Designing a minibinder against a bacterial HEPN domain-containing protein

Target sequence: MAKLAQAWQRSSREDFKVAKSLFDNKHYAYCLFFCHLAVEKALKRIYLLRQQKLPPFVHNLVRIADESGLQLDNALRMDLQELTTFNIKARYEIVKAQFHRQANKSYTQKWPTRSTEILNLLKKAR

Starting binder sequence: MYTEEELELYAKILENNMDVPIEAEDLVQEAVYKALQKGNLNEKSLKRIARKVFKKLKKQYPNVSDKSLKFIVKVVIKEAKKEFLQ

Predicted structure:
């Protein structure tokens, strides 16, 4: 289990580096997608450490966090819910083109910063 | 491929009922991973998953029309086919 937790932590950091690079290169929808992936892996690591079993095989960040035993204040819960939508919107053919058009700098720019805050908070939450 | 009417319908669903598409994704992903562990993911098992997920969503979201729930499940299952059966 320690090996898997370490792998998720490393992969989370790598995904977040990709997210920041995508933002800098104006690939905003993909930036948002990788922000979700980074937070998802960080939450799955916490789930594994707290529950001593594999997390649910879902992309729903609120569900992973809630089932891990983390207490979410309202602001964090709403952020995790919005991050979750980036995974669906970036993957699903029916909404992908619209999402890429809607994800501009103004909409996207808060999310690398907010994801940094979330990831730091999750590092402190053992 | 989705028609213009289907694109507009799903966009309205996302605007009004984002919880339902997220729950549908969760239910399908969990069922698909269970089927994968058994080596039992194919077109027939996906049809069973679709029916089971629709029934769960109907119970959980009684105020959402059957038409909307069926469409949400159709979309989520199509995405699962693309991801896991291609």
């Amino acid at each position: 289990m320690a090996k898997l937790a370490q792998a998720w932590q490393r992969s989370s950091r790598e995904d977040f580096k990709v997210a920041k690079s995508l933002f800098d290169n104006k690939h905003y929808a993909y930036c948002l997608f990788f922000c979700h992936l980074a937070v998802e892996k960080a939450l799955k690591r916490i789930y594994l450490l707290r529950q001593q079993k594999l997390p649910p095989f879902v992309h729903n960040l609120v569900r992973i966090a809630d089932e891990s035993g983390l207490q979410l204040d309202n602001a964090l819960r709403m952020d995790l819910q919005e991050l979750t939508t980036f995974n669906i919107k970036a993957r699903y053919e029916i909404v992908k083109a619209q999402f890429h058009r809607q994800a501009n700098k103004s909409y996207t720019q808060k999310w690398p910063t907010r994801s940094t805050e979330i990831l730091n908070l999750l590092k402190k939450a053992r | 491929m989705y028609t213009e009417e289907e694109l507009e319908l799903y966009a309205k669903i996302l605007e009004n009922n984002m919880d339902v598409p997220i729950e549908a994704e969760d239910l399908v992903q969990e069922a698909v991973y269970k089927a994968l562990q058994k080596g039992n993911l194919n077109e027939k098992s996906l049809k069973r998953i679709a029916r089971k997920v629709f029934k769960k969503l109907k119970k959980q979201y009684p105020n959402v029309s059957d038409k909307s729930l069926k469409f949400i499940v159709k979309v989520v299952i199509k995405e699962a086919k693309k991801e896991f059966l291609q």

The target is a bacterial HEPN domain-containing protein, and the binder is a helical miniprotein of 86 residues. The site spans two stretches of the target, P56 to R63 and Q81 to Q98, each part loop and part helix. At the start, binder helix 2 touches both stretches, while helices 1 and 4 meet the target loop running from Y92 to V95. Every structure and every effect on binding here is computed, not measured. Mutations are always in the binder, and each design is made from, and compared with, the best design so far.

Design 1. After P21I and E79V, how well is this binder predicted to bind? Result: probably about as well as before. In helix 2, isoleucine only grazes target I88, as proline does. In helix 4, valine keeps the packing against target Y92 but cannot make glutamate's hydrogen bond to the backbone of target E93. New contacts elsewhere, including a hydrogen bond from binder E15 to target Q98, may offset that loss. Neither mutation is kept.

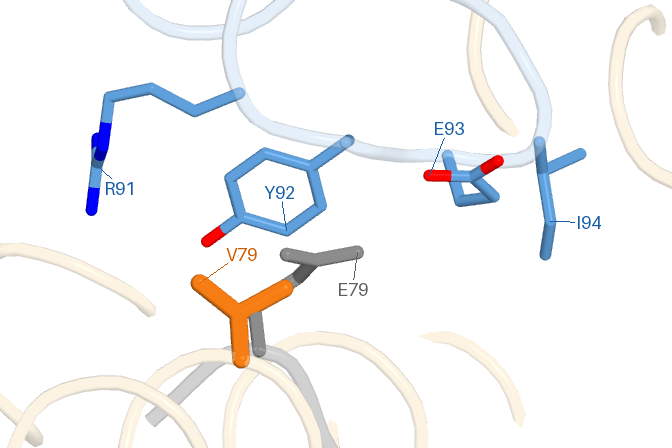
E79V beside target R91, Y92, E93 and I94, with the old side chain in gray, the new one in orange and target residues in blue. These views use one predicted model apiece and draw its polar contacts as dashes; only those that persist from model to model count as bonds in the text.

Design 2. In which direction do L14M and E83L shift predicted affinity? Result: downward; it drops sharply. Beforehand, L14 in helix 1 rests against target V95, and E83 in helix 4 forms a salt bridge with target R91. The variant has no reliable placement on the target. Leucine cannot pair with arginine's charge, which is a plausible cause, but the two mutations cannot be separated. Both are discarded.

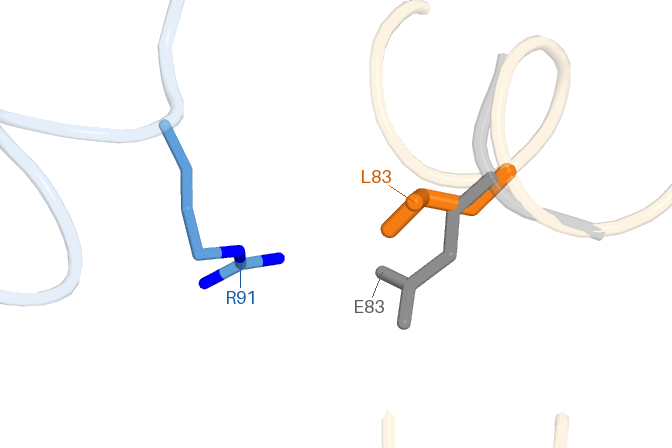
E83L near target R91, with the variant laid onto the earlier design's pose.

Design 3. What is Y2F expected to do to binding? Result: it weakens predicted binding. This loop residue near the binder's N terminus lies against target I94 with either ring. The hydroxyl is the only chemical difference, and the contacts do not show why it matters. Y2 stays.

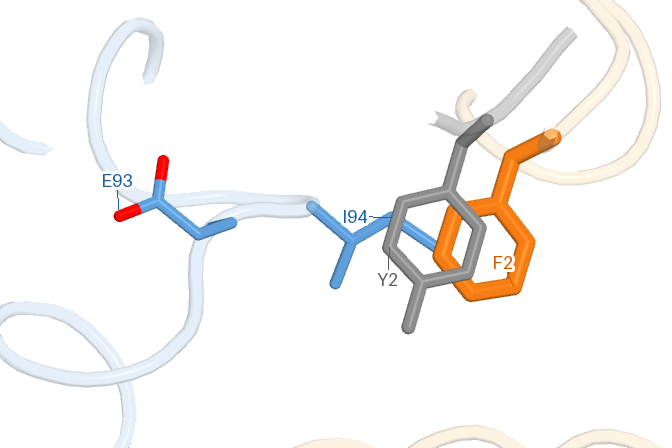
Y2F beside target E93 and I94.

Design 4. Does Q37K compromise modelled binding? Result: no, it is predicted to remain about the same. Neither glutamine nor lysine at this helix 2 position holds a lasting contact with the target, so the added charge probably has little to act on. The starting sequence remains the best design so far.

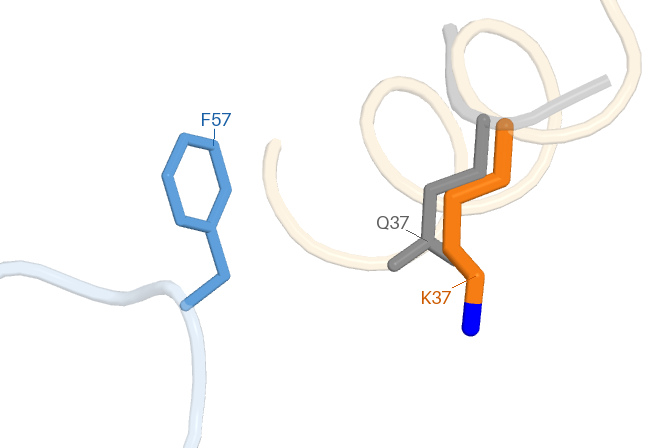
Q37K shown with target F57.

Design 5. Does E30N leave predicted binding unchanged? Result: no, it goes down. E30 in helix 2 lies against target V58 and forms a salt bridge with target R63. Asparagine only brushes those residues and target P56 and F57. A shorter, neutral side chain probably lacks both the reach and the charge that suit this spot, and E30 stays.

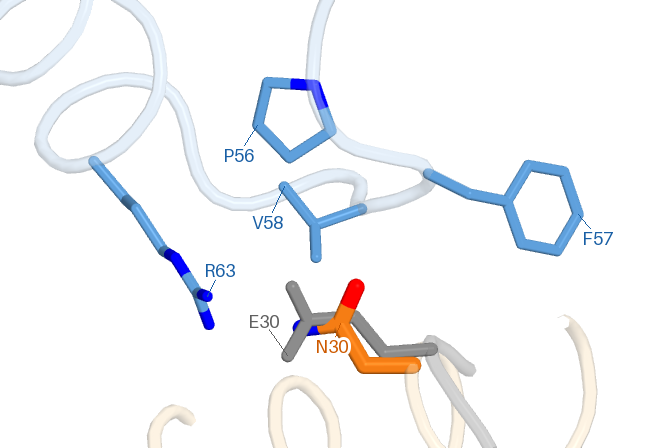
E30N with target P56, F57, V58 and R63.

Design 6. After A11S, how well is this binder predicted to bind? Result: probably better than before. Alanine in helix 1 hardly reaches target Q98, whereas serine forms a hydrogen bond with it. The likely benefit is a polar partner for the glutamine's amide at very little cost in bulk. A11S is carried forward in the best design so far.

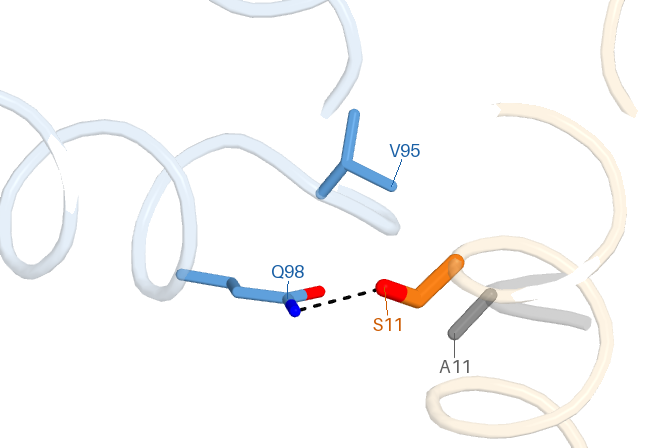
A11S beside target V95 and Q98.

Design 7. Which way does E25D shift predicted affinity? Result: upward; it rises. Both acids at this helix 2 position form a salt bridge with target R91 and a hydrogen bond to target Y92. Nearby, binder Q29 gains contact with target H59. Aspartate is one methylene shorter, so it may let the helix settle more snugly while keeping the same polar partners. E25D is kept alongside A11S.

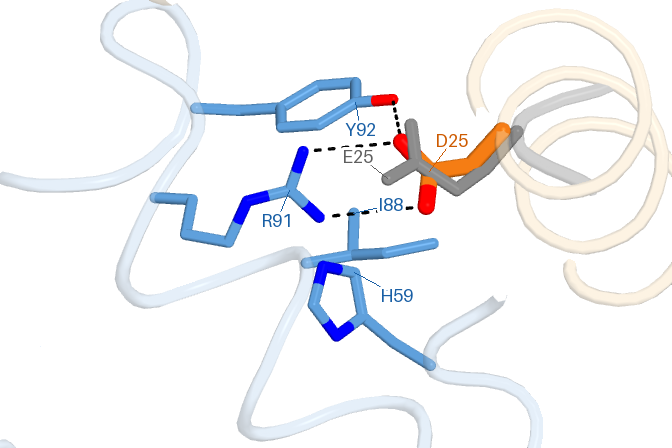
E25D among target H59, I88, R91 and Y92.

Design 8. What does E79Q do to modelled binding? Result: it is predicted to weaken it. In helix 4, glutamine still leans on target Y92, but its hydrogen bond goes to the backbone of target R91 instead of E93. Binder I22 loses target I88, while binder D25 and V76 gain packing. This rearrangement may be the cost. The lost charge and E93 bond are an incomplete explanation, since design 1 gives up both without a clear penalty. E79 stays.

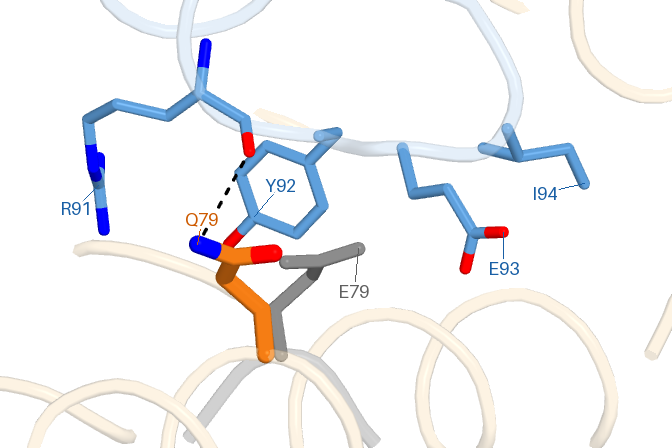
E79Q beside target R91, Y92, E93 and I94.

Design 9. Do Q29E and E30Q compromise predicted binding? Result: yes, it is weaker. The pair moves a negative charge one place along helix 2. E29 gains a salt bridge with target R91 and a hydrogen bond to target H59, but Q30 trades target V58 and R63 for F57. Binder D26 also loses target N60 and R63, although it gains a bond to the backbone of target H59. The losses around R63 probably outweigh the gains, in line with design 5. Neither mutation is kept.

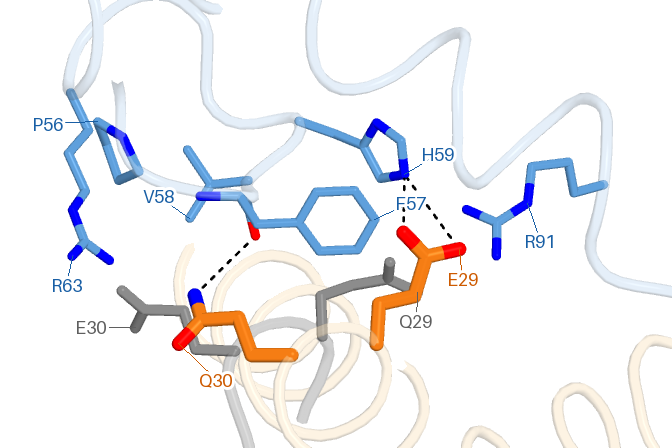
Q29E and E30Q with target P56, F57, V58, H59, R63 and R91.

Design 10. Does F84W leave computed binding unchanged? Result: no, it is predicted to fall. Neither ring at this helix 4 position stays in touch with the target, so the contacts do not explain the decline. The larger tryptophan might disturb the binder's own packing. F84 stays.

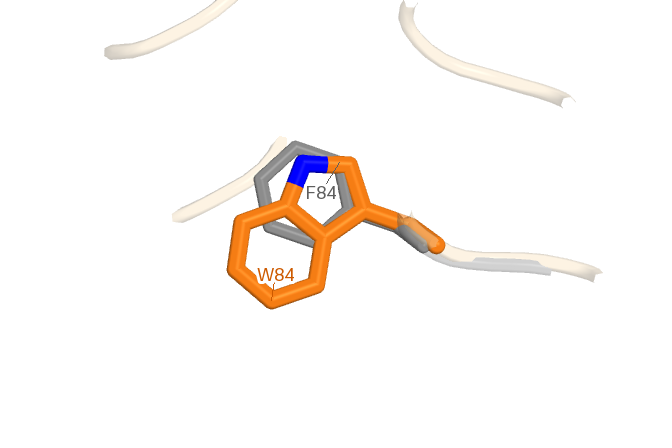
F84W, with no target residue close enough to draw.

Design 11. After Y10F and V75F, how well is this binder expected to bind? Result: far less well, by prediction. Y10 in helix 1 and V75 in helix 4 both touch target Y92. The phenylalanines each keep target I94 but lose Y92. Also gone are the hydrogen bond from binder S11 to target Q98 and the salt bridge from binder E83 to target R91. Extra bulk at 75, the missing hydroxyl at 10, or both may shift the fit around this loop. Both mutations are discarded.

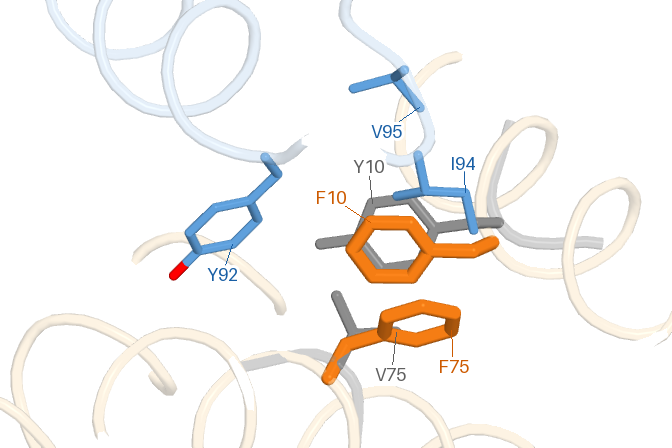
Y10F and V75F beside target Y92, I94 and V95.

Design 12. In which direction does Q29N shift predicted affinity? Result: neither; it is about the same. In helix 2, glutamine touches target F57 and H59, while the shorter asparagine keeps only F57. The H59 contact therefore seems dispensable here. With no clear gain, Q29 stays.

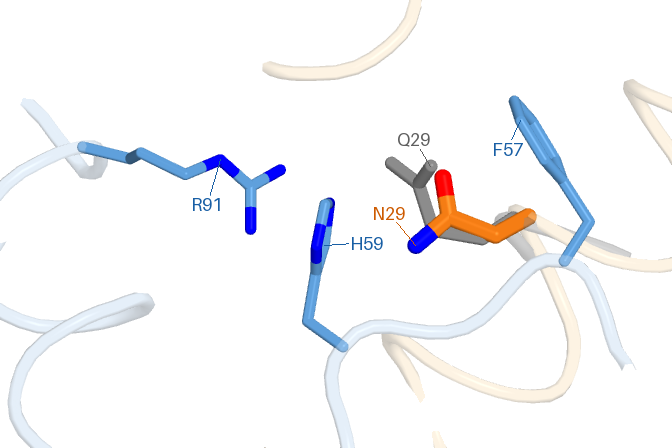
Q29N with target F57, H59 and R91.

Design 13. What is E15L expected to do to binding? Result: it weakens predicted binding. This helix 1 position has no persistent target contact before or after. Elsewhere, binder I22 loses target I88 while binder D25 and V76 gain packing, as in design 8. The effect may be indirect, but the contacts give no clear cause. E15 stays.

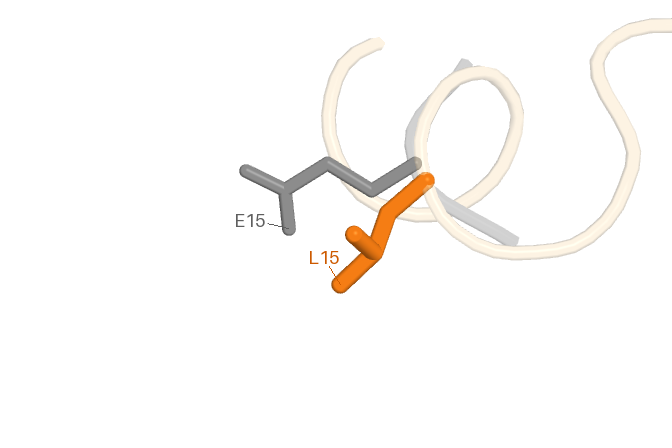
E15L, with no target residue near enough to be shown.

Design 14. Do S11G and D26G compromise modelled binding? Result: yes, it is predicted to suffer. In helix 1, G11 loses the hydrogen bond to target Q98. In helix 2, D26 packs against target V58 and N60, hydrogen-bonds to N60 and pairs with target R63, whereas glycine merely skims V58. Either loss could matter, as could glycine's tendency to loosen helices. Neither mutation is kept.

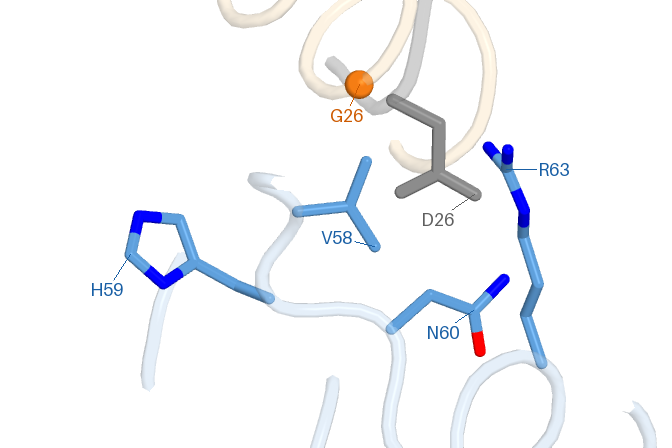
D26G beside target V58, H59, N60 and R63.

Design 15. Do Y2F and D25Y leave predicted binding unchanged? Result: no, it falls steeply. Beforehand, the binder's loop residue Y2 touches target I94, and D25 in helix 2 bonds to target R91 and Y92. Afterward, no dependable bound arrangement emerges. Y2F is already unfavorable alone in design 3, and putting a bulky, neutral ring in place of the small acid probably adds to the harm. Both are discarded.

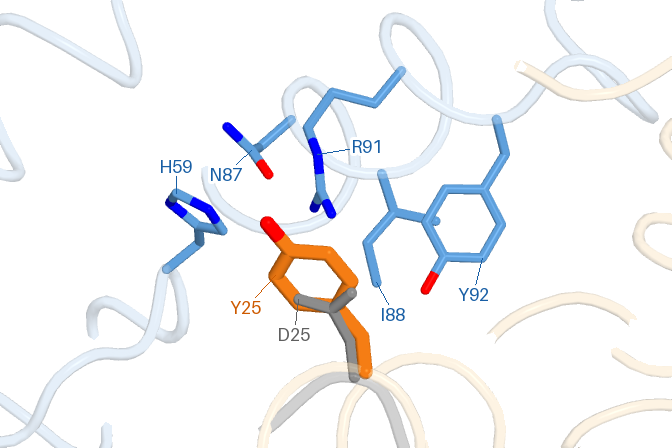
D25Y laid onto the earlier design's pose, with target H59, N87, I88, R91 and Y92.

Design 16. After E30Y, how well is this binder predicted to bind? Result: probably much less well than before. Tyrosine in helix 2 gives up both the packing against target V58 and the salt bridge with target R63, leaving a glancing contact with target F57. Asparagine, glutamine and tyrosine all lose that bridge, which suggests that a negative charge matters here. E30 stays.

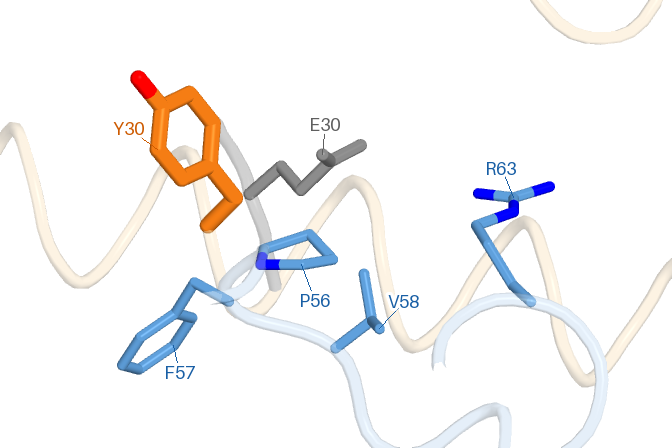
E30Y with target P56, F57, V58 and R63.

Design 17. Which way do L7E and K56S shift predicted affinity? Result: upward; it improves. In helix 1, glutamate rests against target I94 as leucine does, presumably through its methylene groups. Position 56 in helix 3 has no stable target contact in either form. Elsewhere, binder D25 gains packing against target Y92, and binder K82 against target E93. A subtle change of fit or a more negative binder may help, but neither mutation can be credited alone. Both are carried forward.

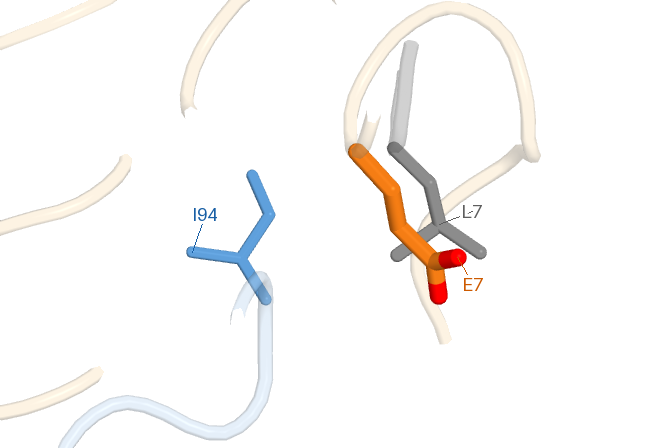
L7E beside target I94.

Design 18. What do Y2K and Q29N do to modelled binding? Result: they are predicted to weaken it greatly. In the binder's loop, Y2 lies against target E93 and I94, while lysine holds neither. In helix 2, position 29 switches from target H59 to F57. Binder K82 also loses its packing against target E93. Since Q29N alone changes little in design 12, the lost tyrosine is the likelier cause, though that comparison predates L7E and K56S. Neither mutation is kept.

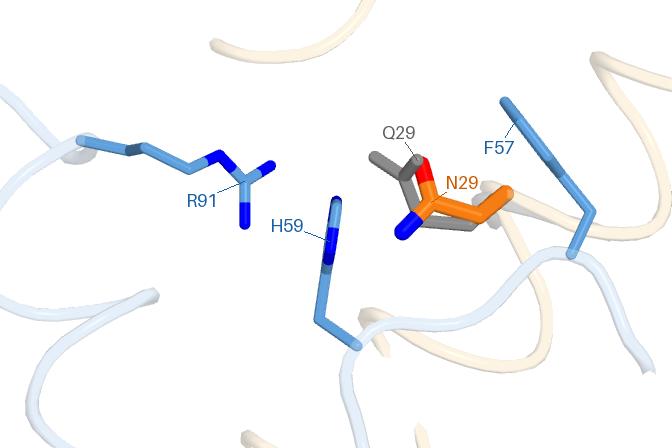
Q29N beside target F57, H59 and R91.

The best design overall is design 17, which carries L7E, A11S, E25D and K56S. It is predicted to bind far better than the starting binder, and its interface is modelled with confidence.

Final binder sequence: MYTEEEEELYSKILENNMDVPIEADDLVQEAVYKALQKGNLNEKSLKRIARKVFKSLKKQYPNVSDKSLKFIVKVVIKEAKKEFLQ

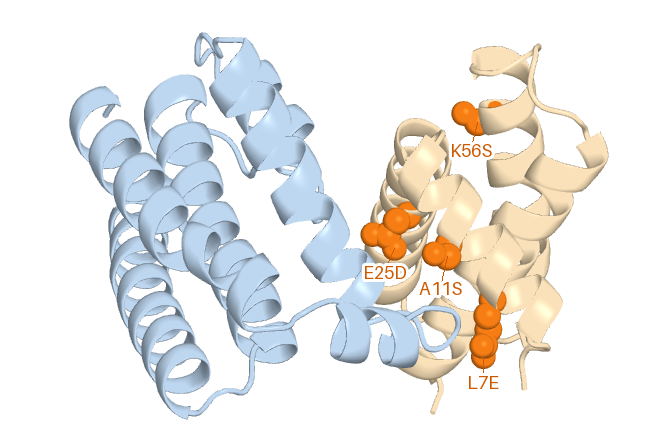
The whole final complex, with the target in pale blue, the binder in pale orange and the side chains that differ from the start as orange spheres.

Against this target, the predictions favor an acidic face on binder helix 2. Aspartate is preferred to glutamate at 25, where it meets target R91 and Y92. Binder D26 engages target N60 and R63, and binder E30 reaches target V58 and R63. On helix 4, E83 gives target R91 another acidic partner, and glutamate is preferred to glutamine at 79. The evidence for D26 and E83 comes only from contacts and paired mutations.

Around the target loop from Y92 to V95, the favored binder offers tyrosines at 2 and 10 and aliphatic side chains at 14, 75 and 76, with a small hydrogen-bonding serine at 11 for target Q98. Binder position 7 accepts glutamate, at least together with K56S, while 29 tolerates asparagine and 37 lysine.

The predictions argue against removing the acids that face the target's arginines or replacing binder Y2. Designs with an aromatic ring at binder 25, 30 or 75 fare especially poorly, though only the one at 30 is tested alone. Positions without a lasting target contact also call for care, since E15L and F84W both lower predicted binding.